User: The target is a DUF2247 family protein from Listeria, and the binder is an antibody Fv, with H: for the heavy chain and L: for the light. Residues are numbered sequentially along each chain.
Target sequence: MFRLLDLVAESGENDLKSYYRWRWVLVNDLLNSIMDKGYVDALLEISEFWLDLKSPVDMPFQFQGVENQLTPQEFYTEEYLSKVVLSHKNWLAAEKERVR
Starting Fv, the first parent: VH: QVQLQQPGAELVKPGASVKVSCKASGYTSTKYHIYWVKQRPGQGLEWIGRIYLQNGVTNYNQKFKGKATLTVDKSSSTAYMQLSSLTSEDSAVYYCAISGGPTHPGFEYWGQGTSVTVSS VL: DIVMTQSQKFMSTSVGDRVSVTCKASQNILIFVAWYQQKPGQSPKALIYSASNRASGVPDRFTGSGSGTDFTLTISNVQSEDLAEYFCQQLWSGPETFGAGTKLELK

Predicted structure:
Amino acid sequence: MFRLLDLVAESGENDLKSYYRWRWVLVNDLLNSIMDKGYVDALLEISEFWLDLKSPVDMPFQFQGVENQLTPQEFYTEEYLSKVVLSHKNWLAAEKERVR
Amino acid sequence: QVQLQQPGAELVKPGASVKVSCKASGYTSTKYHIYWVKQRPGQGLEWIGRIYLQNGVTNYNQKFKGKATLTVDKSSSTAYMQLSSLTSEDSAVYYCAISGGPTHPGFEYWGQGTSVTVSS
Amino acid sequence: DIVMTQSQKFMSTSVGDRVSVTCKASQNILIFVAWYQQKPGQSPKALIYSASNRASGVPDRFTGSGSGTDFTLTISNVQSEDLAEYFCQQLWSGPETFGAGTKLELK
Repeated sequence: MFRLLDLVAESGENDLKSYYRWRWVLVNDLLNSIMDKGYVDALLEISEFWLDLKSPVDMPFQFQGVENQLTPQEFYTEEYLSKVVLSHKNWLAAEKERVR
Repeated sequence: QVQLQQPGAELVKPGASVKVSCKASGYTSTKYHIYWVKQRPGQGLEWIGRIYLQNGVTNYNQKFKGKATLTVDKSSSTAYMQLSSLTSEDSAVYYCAISGGPTHPGFEYWGQGTSVTVSS
Repeated sequence: DIVMTQSQKFMSTSVGDRVSVTCKASQNILIFVAWYQQKPGQSPKALIYSASNRASGVPDRFTGSGSGTDFTLTISNVQSEDLAEYFCQQLWSGPETFGAGTKLELK
């Protein structure tokens, strides 16, 4: 999956736009895939997703205890998951207009 | 391949200090912590502290504050632990370690350990 | 500090057996436990992270289970090379403390 994105990005300017459109679709799918998961599993899946995408500077996410200085007790909660999901939804809305 | 390289042994006198190095290789980033762990013969593992390679921010087990001082040389990806005012209680193997990442919180990579012996 | 208790210091087993090493946390740590194997003269080796996930290269006969305060490392079909000491570690709150260890020996 992410290997295909790397190959698309290497192909030029029009392929960069295709790369960002595919990334948008993958992030949207991520939000759907976590809907039925508990908050620990959901936050771990989101974390793994952005790690697999090589942690781009424009991602709407901060890893636990690396950039955000949250303890595990502060990060792994239903409340924090809701904030992360909202941040991704807002990001998707803005990103959709940019890659249109 | 992530690897952590430590000196094998240090022989030191009571009351002195020792500085143990831990050179990390195989990472392209400095955005990770290096952890330090003490193991006395026949005893368990004690978490000493950690240091963020990128900016040198430390977190210590309160038990080791004043005993251990953690530093980094970012340009060489080398962490250092200085142990001060050495006593026989400080004789142990000291490991450095790195976690598997934000989603792999356990210590996946370990140095070979440095045996510190405090004797006259 | 969170205390991780491994109530059995020694366990005897035979090749082919199923053995379970237990670890109890002094408070709820959700799934944030790791398990390590240490052989004499060697560094610890990661086996399990987040209670039930095998680290890279770890045989399927090692399984982790539990959540909250009670955690178990199970070794099915014990092999002679599994003679080692096993440690749990909590990664919920600093200092990220270890259990005292359980040494697995052949009968």
All structures and outcomes discussed here are computed predictions; none of them is an experimental measurement.
First candidate: L:F32L, in the first light-chain loop, CDR-L1. How does it fare?

Model: Predicted binding is strongly reduced by L:F32L, so the parent stays. In the parent, the F32 ring packs against target V40 and Y76. With leucine, the model finds no placement it trusts, so there are no new contacts to compare. Leucine is still greasy but has no aromatic ring, which suggests that greasiness alone is not enough here.

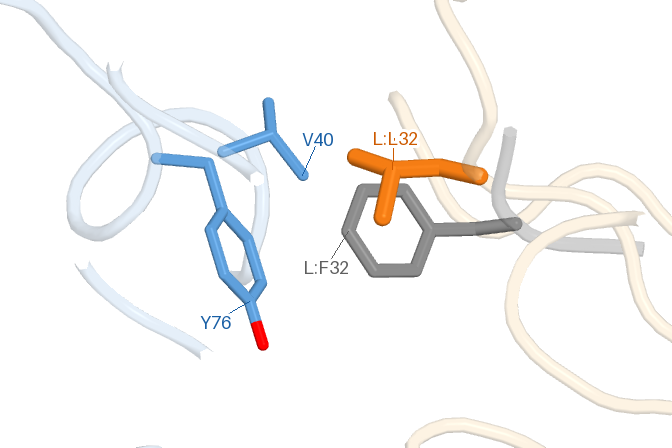
Close-up of L:F32L near target V40 and Y76, with the old side chain in gray, the new one in orange and the target's residues in blue. Dashes in these pictures mark polar contacts in a single prediction; only those that persist from model to model count as bonds in the text.

User: Same position, opposite character: what does the L:F32E swap do?

Model: L:F32E is predicted to be strongly deleterious, and the parent is unchanged. The residue being replaced is the same ring against target V40 and Y76, and again no reliable placement emerges. A likely reason is that glutamate puts a negative charge where the parent has an aromatic, nonpolar surface facing V40.

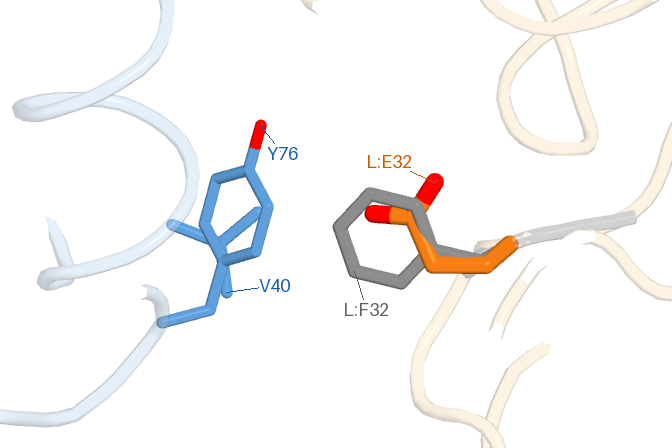
Close-up of L:F32E, laid onto the parent's pose, with target V40 and Y76.

User: Now the heavy chain. H:T103 is in CDR-H3, the third heavy-chain loop. What about H:T103D?

Model: Predicted affinity is far lower with H:T103D, and the parent is kept. T103 nestles among target L44, S47, E48 and L51, and it also hydrogen-bonds to E48. The aspartate version gives no dependable pose. Aspartate and target E48 are both negatively charged, so repulsion probably contributes. Threonine is small, polar and uncharged, which avoids that clash of charges.

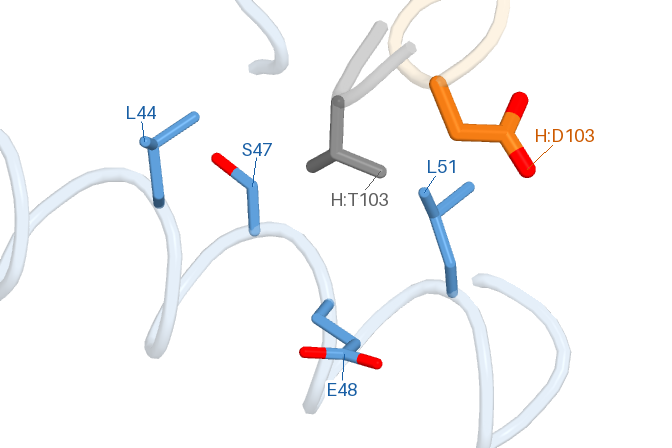
Close-up of H:T103D beside target L44, S47, E48 and L51.

User: Next is a pair in the light chain, L:F32L/L91F. L91 is in CDR-L3. Does a new ring at 91 change the picture for leucine at 32?

Model: No, the pair is predicted to be highly damaging, and the parent carries on. F32 packs on target V40 and Y76, while L91 only grazes P72. Neither new side chain can be placed with confidence. L:F32L alone has a similarly large loss, so the phenylalanine at 91 evidently doesn't rescue it. What L91F would do by itself stays unknown.

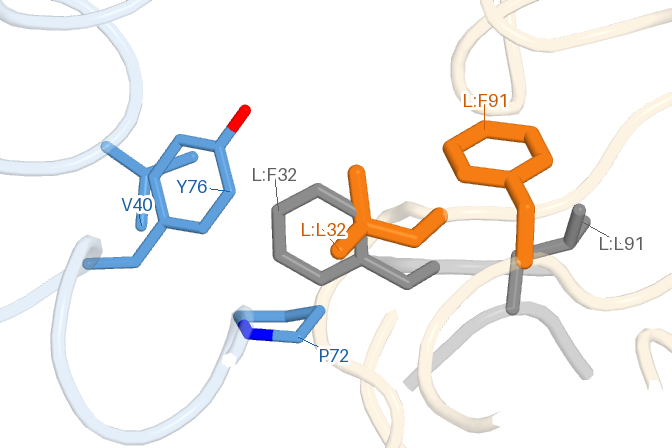
Close-up of L:F32L/L91F with target V40, P72 and Y76.

User: And L:F32G/L91V, which trims both side chains?

Model: Predicted binding is weaker, a plain loss, and the parent remains. Here the model moves the binder to a different pose, in which G32 and V91 each come only marginally near target L86. The parent's contacts with V40 and Y76 through F32 are gone. Glycine has no side chain to replace the ring, which may be why the original arrangement is not held, though the two swaps can't be separated.

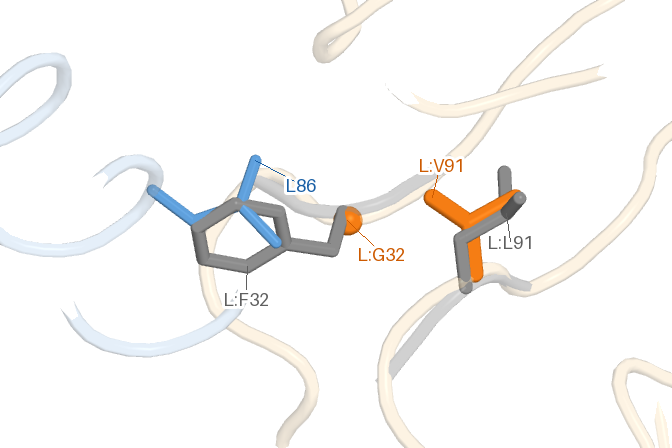
Close-up of L:F32G/L91V near target L86, with the old binder laid onto the new pose.

User: Staying in CDR-L1, consider L:L30E. L30 sits near target Y39 and V40. What happens there?

Model: L:L30E is predicted to be advantageous, a clear gain, and it becomes the new parent. L30 makes only glancing contact with Y39 and V40. E30 hydrogen-bonds to Y39 and packs more fully on V40. The gain probably comes from glutamate's polar end finding a partner in Y39, something leucine cannot offer.

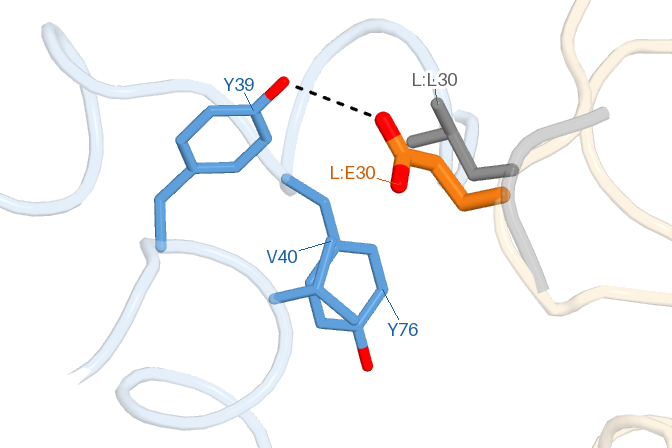
Close-up of L:L30E with target Y39, V40 and Y76.

User: With E30 in place, take L:W92T. W92 is in CDR-L3. What is predicted?

Model: Predicted binding is far weaker, so the E30 parent stands. W92 covers target P72, Q73 and Y76 with its side chain, while its backbone hydrogen-bonds to the backbone of Q73. No trustworthy pose appears with threonine. Threonine is much smaller and has no ring, so it probably cannot cover the same surface.

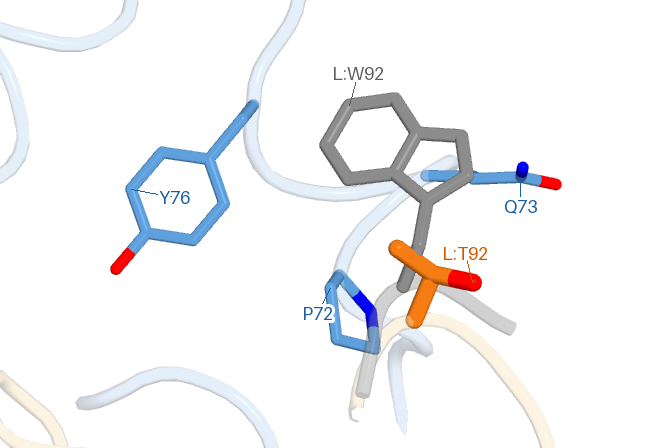
Close-up of L:W92T against target P72, Q73 and Y76.

User: L:Q27L is at the start of CDR-L1, close to target Q73. Does a greasy residue matter there?

Model: Hardly: predicted binding is essentially unchanged, and the swap is not carried forward. Q27 touches Q73 only lightly, and L27 has no lasting contact with the target. Little was resting on this side chain, which fits the neutral result.

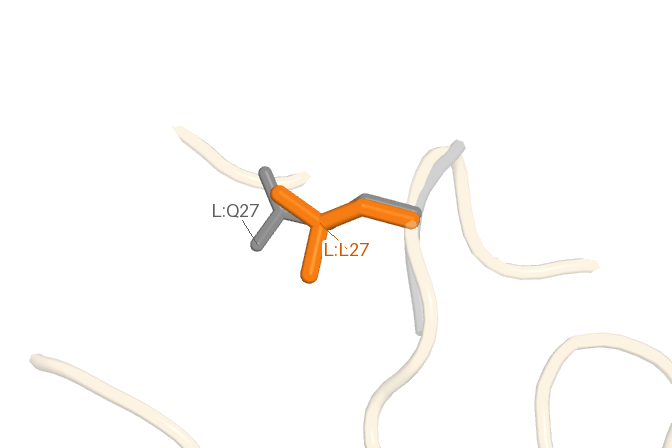
Close-up of L:Q27L, where no target residue is close enough to be drawn.

User: What about a swap on each chain, H:P102I/L:W92E? H:P102 is in CDR-H3.

Model: Predicted affinity drops sharply, and the parent is retained. P102 packs on target F63, and W92 covers P72, Q73 and Y76 while pairing through its backbone with Q73. The model offers no reliable placement for either replacement. Losing the tryptophan's large aromatic surface may weigh heavily, but this candidate can't say how much of the harm belongs to P102I.

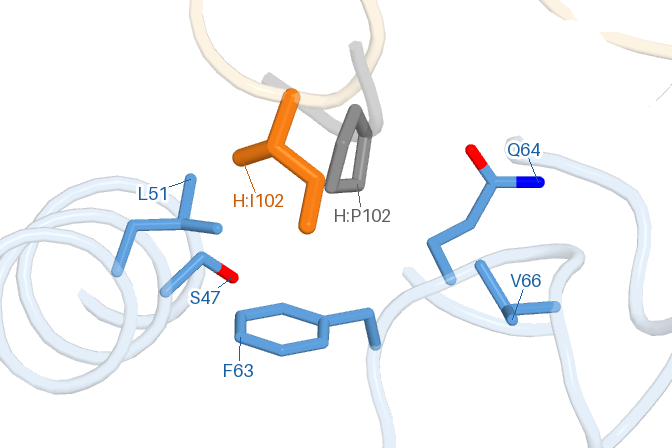
Close-up of H:P102I, laid onto the parent's pose, with target S47, L51, F63, Q64 and V66.

User: Further along CDR-H3, H:P105 has no steady contact with the target. What does H:P105L do?

Model: H:P105L is predicted to be beneficial, another clear gain, and it joins E30 in the parent. L105 reaches target Q64 and P72, though only lightly. Elsewhere, H:H33 in CDR-H1 gains a hydrogen bond to target Q69. Leucine's longer nonpolar side chain may help by meeting P72, but the new contacts are too slight to account for the gain with certainty.

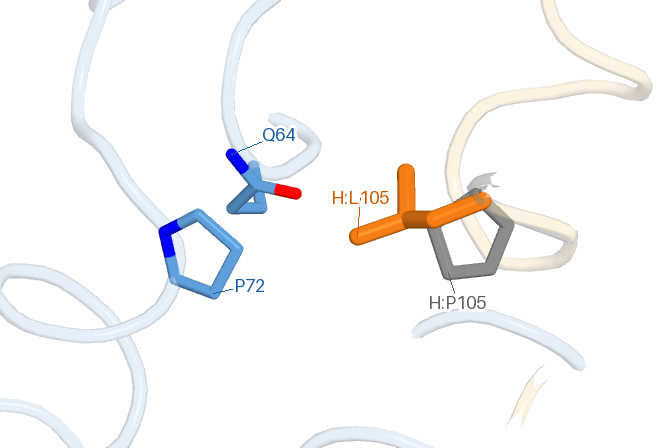
Close-up of H:P105L near target Q64 and P72.

User: Now two CDR-L3 swaps together, L:L91V/G94L. L91 lies near target P72 and G94 near T71. What is the outcome?

Model: Predicted binding is improved, and both swaps enter the parent. V91 keeps the same faint touch on P72 that L91 had. L94 packs on T71, which G94 merely brushes, so the added side chain at 94 is the more visible change, though the pair's gain can't be divided. The heavy chain shifts too. K31 now packs on target V66, while Y52 loses its packing on V66 and its hydrogen bond to E67, and V57 loses its packing on Q69.

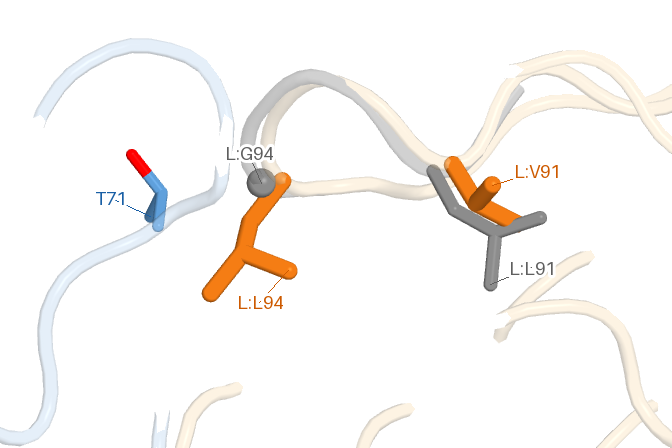
Close-up of L:L91V/G94L with target T71.

User: H:Y52, in CDR-H2, now has only light contacts with target G65, V66 and Q69. How does H:Y52E/P102S do on this parent?

Model: The pair is predicted to be deleterious, a plain step down, so the parent holds. E52 gains a hydrogen bond to Q69, and S102 still packs on F63 and now on L51, but the packing of P102 on V66 is lost. That loss of nonpolar contact may matter more than the new polar one. Which swap does the damage is not resolved.

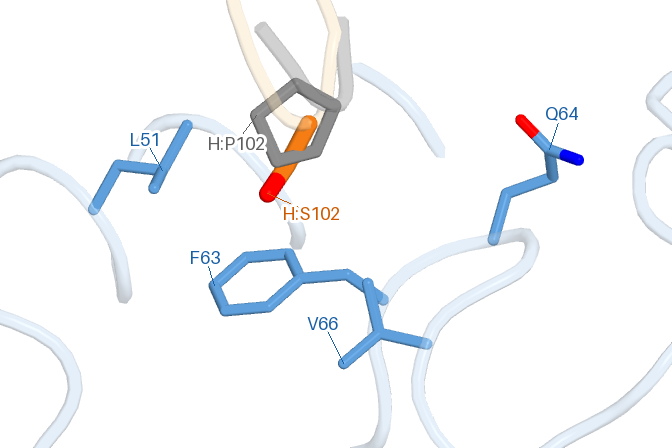
Close-up of H:P102S from the pair H:Y52E/P102S, with target L51, F63, Q64 and V66.

User: Next, H:E108H/L:W92F. H:E108 is in CDR-H3 but away from the target. Is a smaller ring at 92 acceptable?

Model: It appears so: the pair is predicted to be neutral, and the parent doesn't change. H108, like E108, makes no steady contact. F92 still packs on target P72 and Q73 and keeps the backbone hydrogen bond to Q73, but gives up Y76. Retaining an aromatic ring could explain the tolerance, unless the two swaps offset each other.

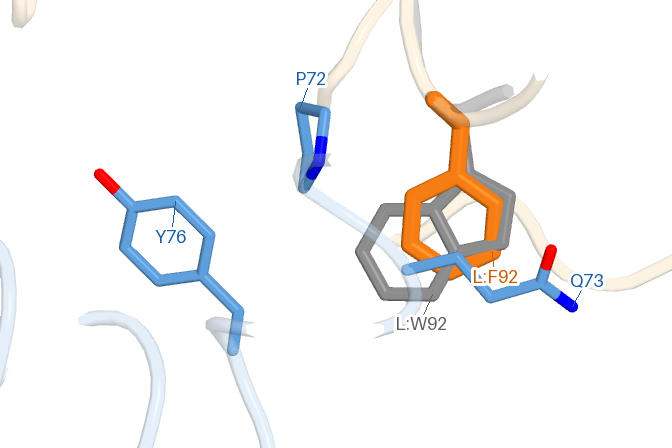
Close-up of L:W92F from the pair H:E108H/L:W92F, with target P72, Q73 and Y76.

User: What if position 92 is greasy but not aromatic, as in L:W92I?

Model: Predicted affinity is lower, a plain loss, and W92 stays. I92 packs on target P72 and Q73, keeps the backbone hydrogen bond to Q73 and loses Y76. Those are the contacts listed for F92 in the previous pair, so the contacts alone don't explain the poorer result. The missing ring is a plausible cause.

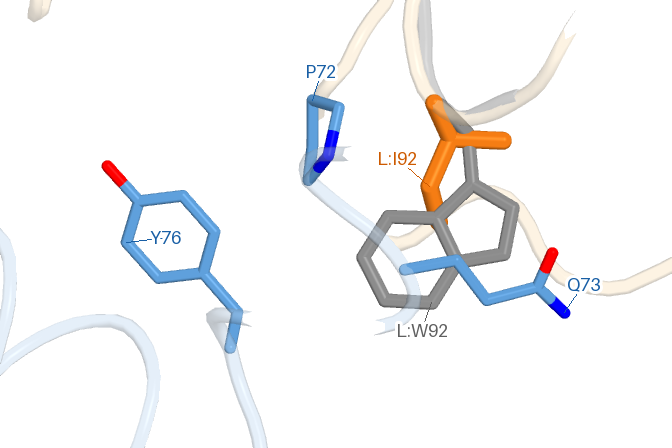
Close-up of L:W92I with target P72, Q73 and Y76.

User: And L:W92F alone, without the heavy-chain swap?

Model: L:W92F by itself is predicted to be tolerated, with binding about the same, so the parent keeps its tryptophan. The phenylalanine again holds P72, Q73 and the backbone hydrogen bond while losing Y76. This isolates the swap: an aromatic residue smaller than tryptophan seems to suffice here.

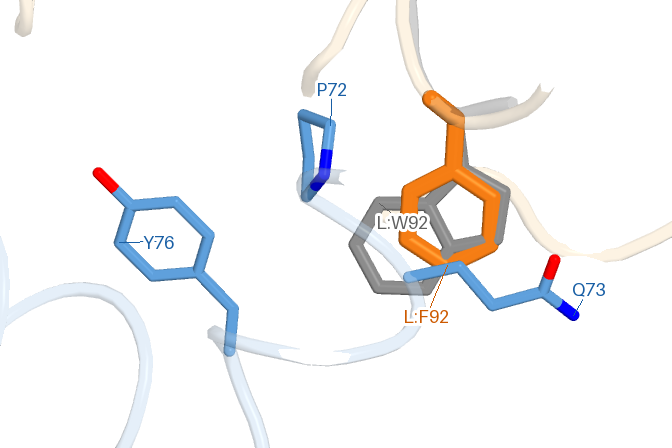
Close-up of L:W92F alone, with target P72, Q73 and Y76.

User: Which design is the overall best, then?

Model: It is the parent carrying L:L30E, H:P105L and L:L91V/G94L, and its predicted binding is far stronger than that of the starting Fv. In its modelled interface, H:K31 also forms a salt bridge with target E67, and H:L105 packs on P72.
Final Fv: VH: QVQLQQPGAELVKPGASVKVSCKASGYTSTKYHIYWVKQRPGQGLEWIGRIYLQNGVTNYNQKFKGKATLTVDKSSSTAYMQLSSLTSEDSAVYYCAISGGPTHLGFEYWGQGTSVTVSS VL: DIVMTQSQKFMSTSVGDRVSVTCKASQNIEIFVAWYQQKPGQSPKALIYSASNRASGVPDRFTGSGSGTDFTLTISNVQSEDLAEYFCQQVWSLPETFGAGTKLELK

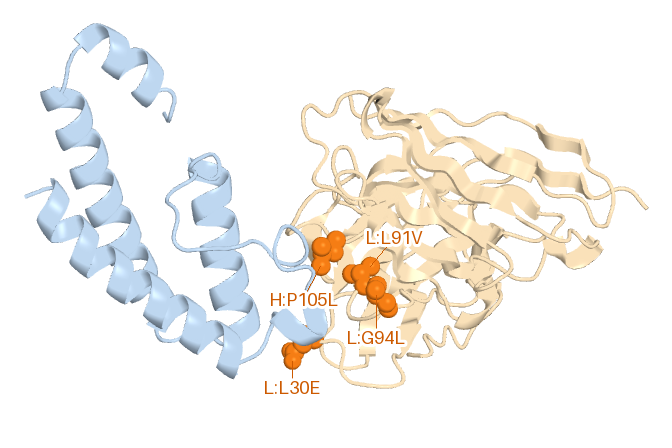
The whole final complex, with the target in pale blue, the binder in pale orange and the side chains that differ from the start as orange spheres.

User: So what does this target want from a binder?

Model: The predictions favor aromatic side chains at two light-chain positions. L:F32 sits on V40 and Y76, and every replacement tried there loses, although two of them came with a change at 91. L:92 covers P72 and Q73: tryptophan and phenylalanine do about equally well, isoleucine is worse and threonine far worse. Glutamate fails there too, but only in a pair.

Beside these, L:30 favors a polar side chain that can hydrogen-bond to Y39, as glutamate does. On the heavy chain, H:T103 suits the pocket around L44 and E48, where a small, uncharged polar residue is preferred and a negative charge is best avoided. H:K31 places a positive charge by E67, which looks favorable but was never varied.

Nonpolar side chains appear to help at H:105, near P72, and perhaps at L:94, near T71, where the gain is shared with L:L91V. H:P102 packs on F63 and V66 and is reasonable to keep, though it was changed only in losing pairs. L:Q27 matters little. Above all, the predictions advise against removing the rings at L:32 and L:92, or putting a negative charge at H:103 beside E48.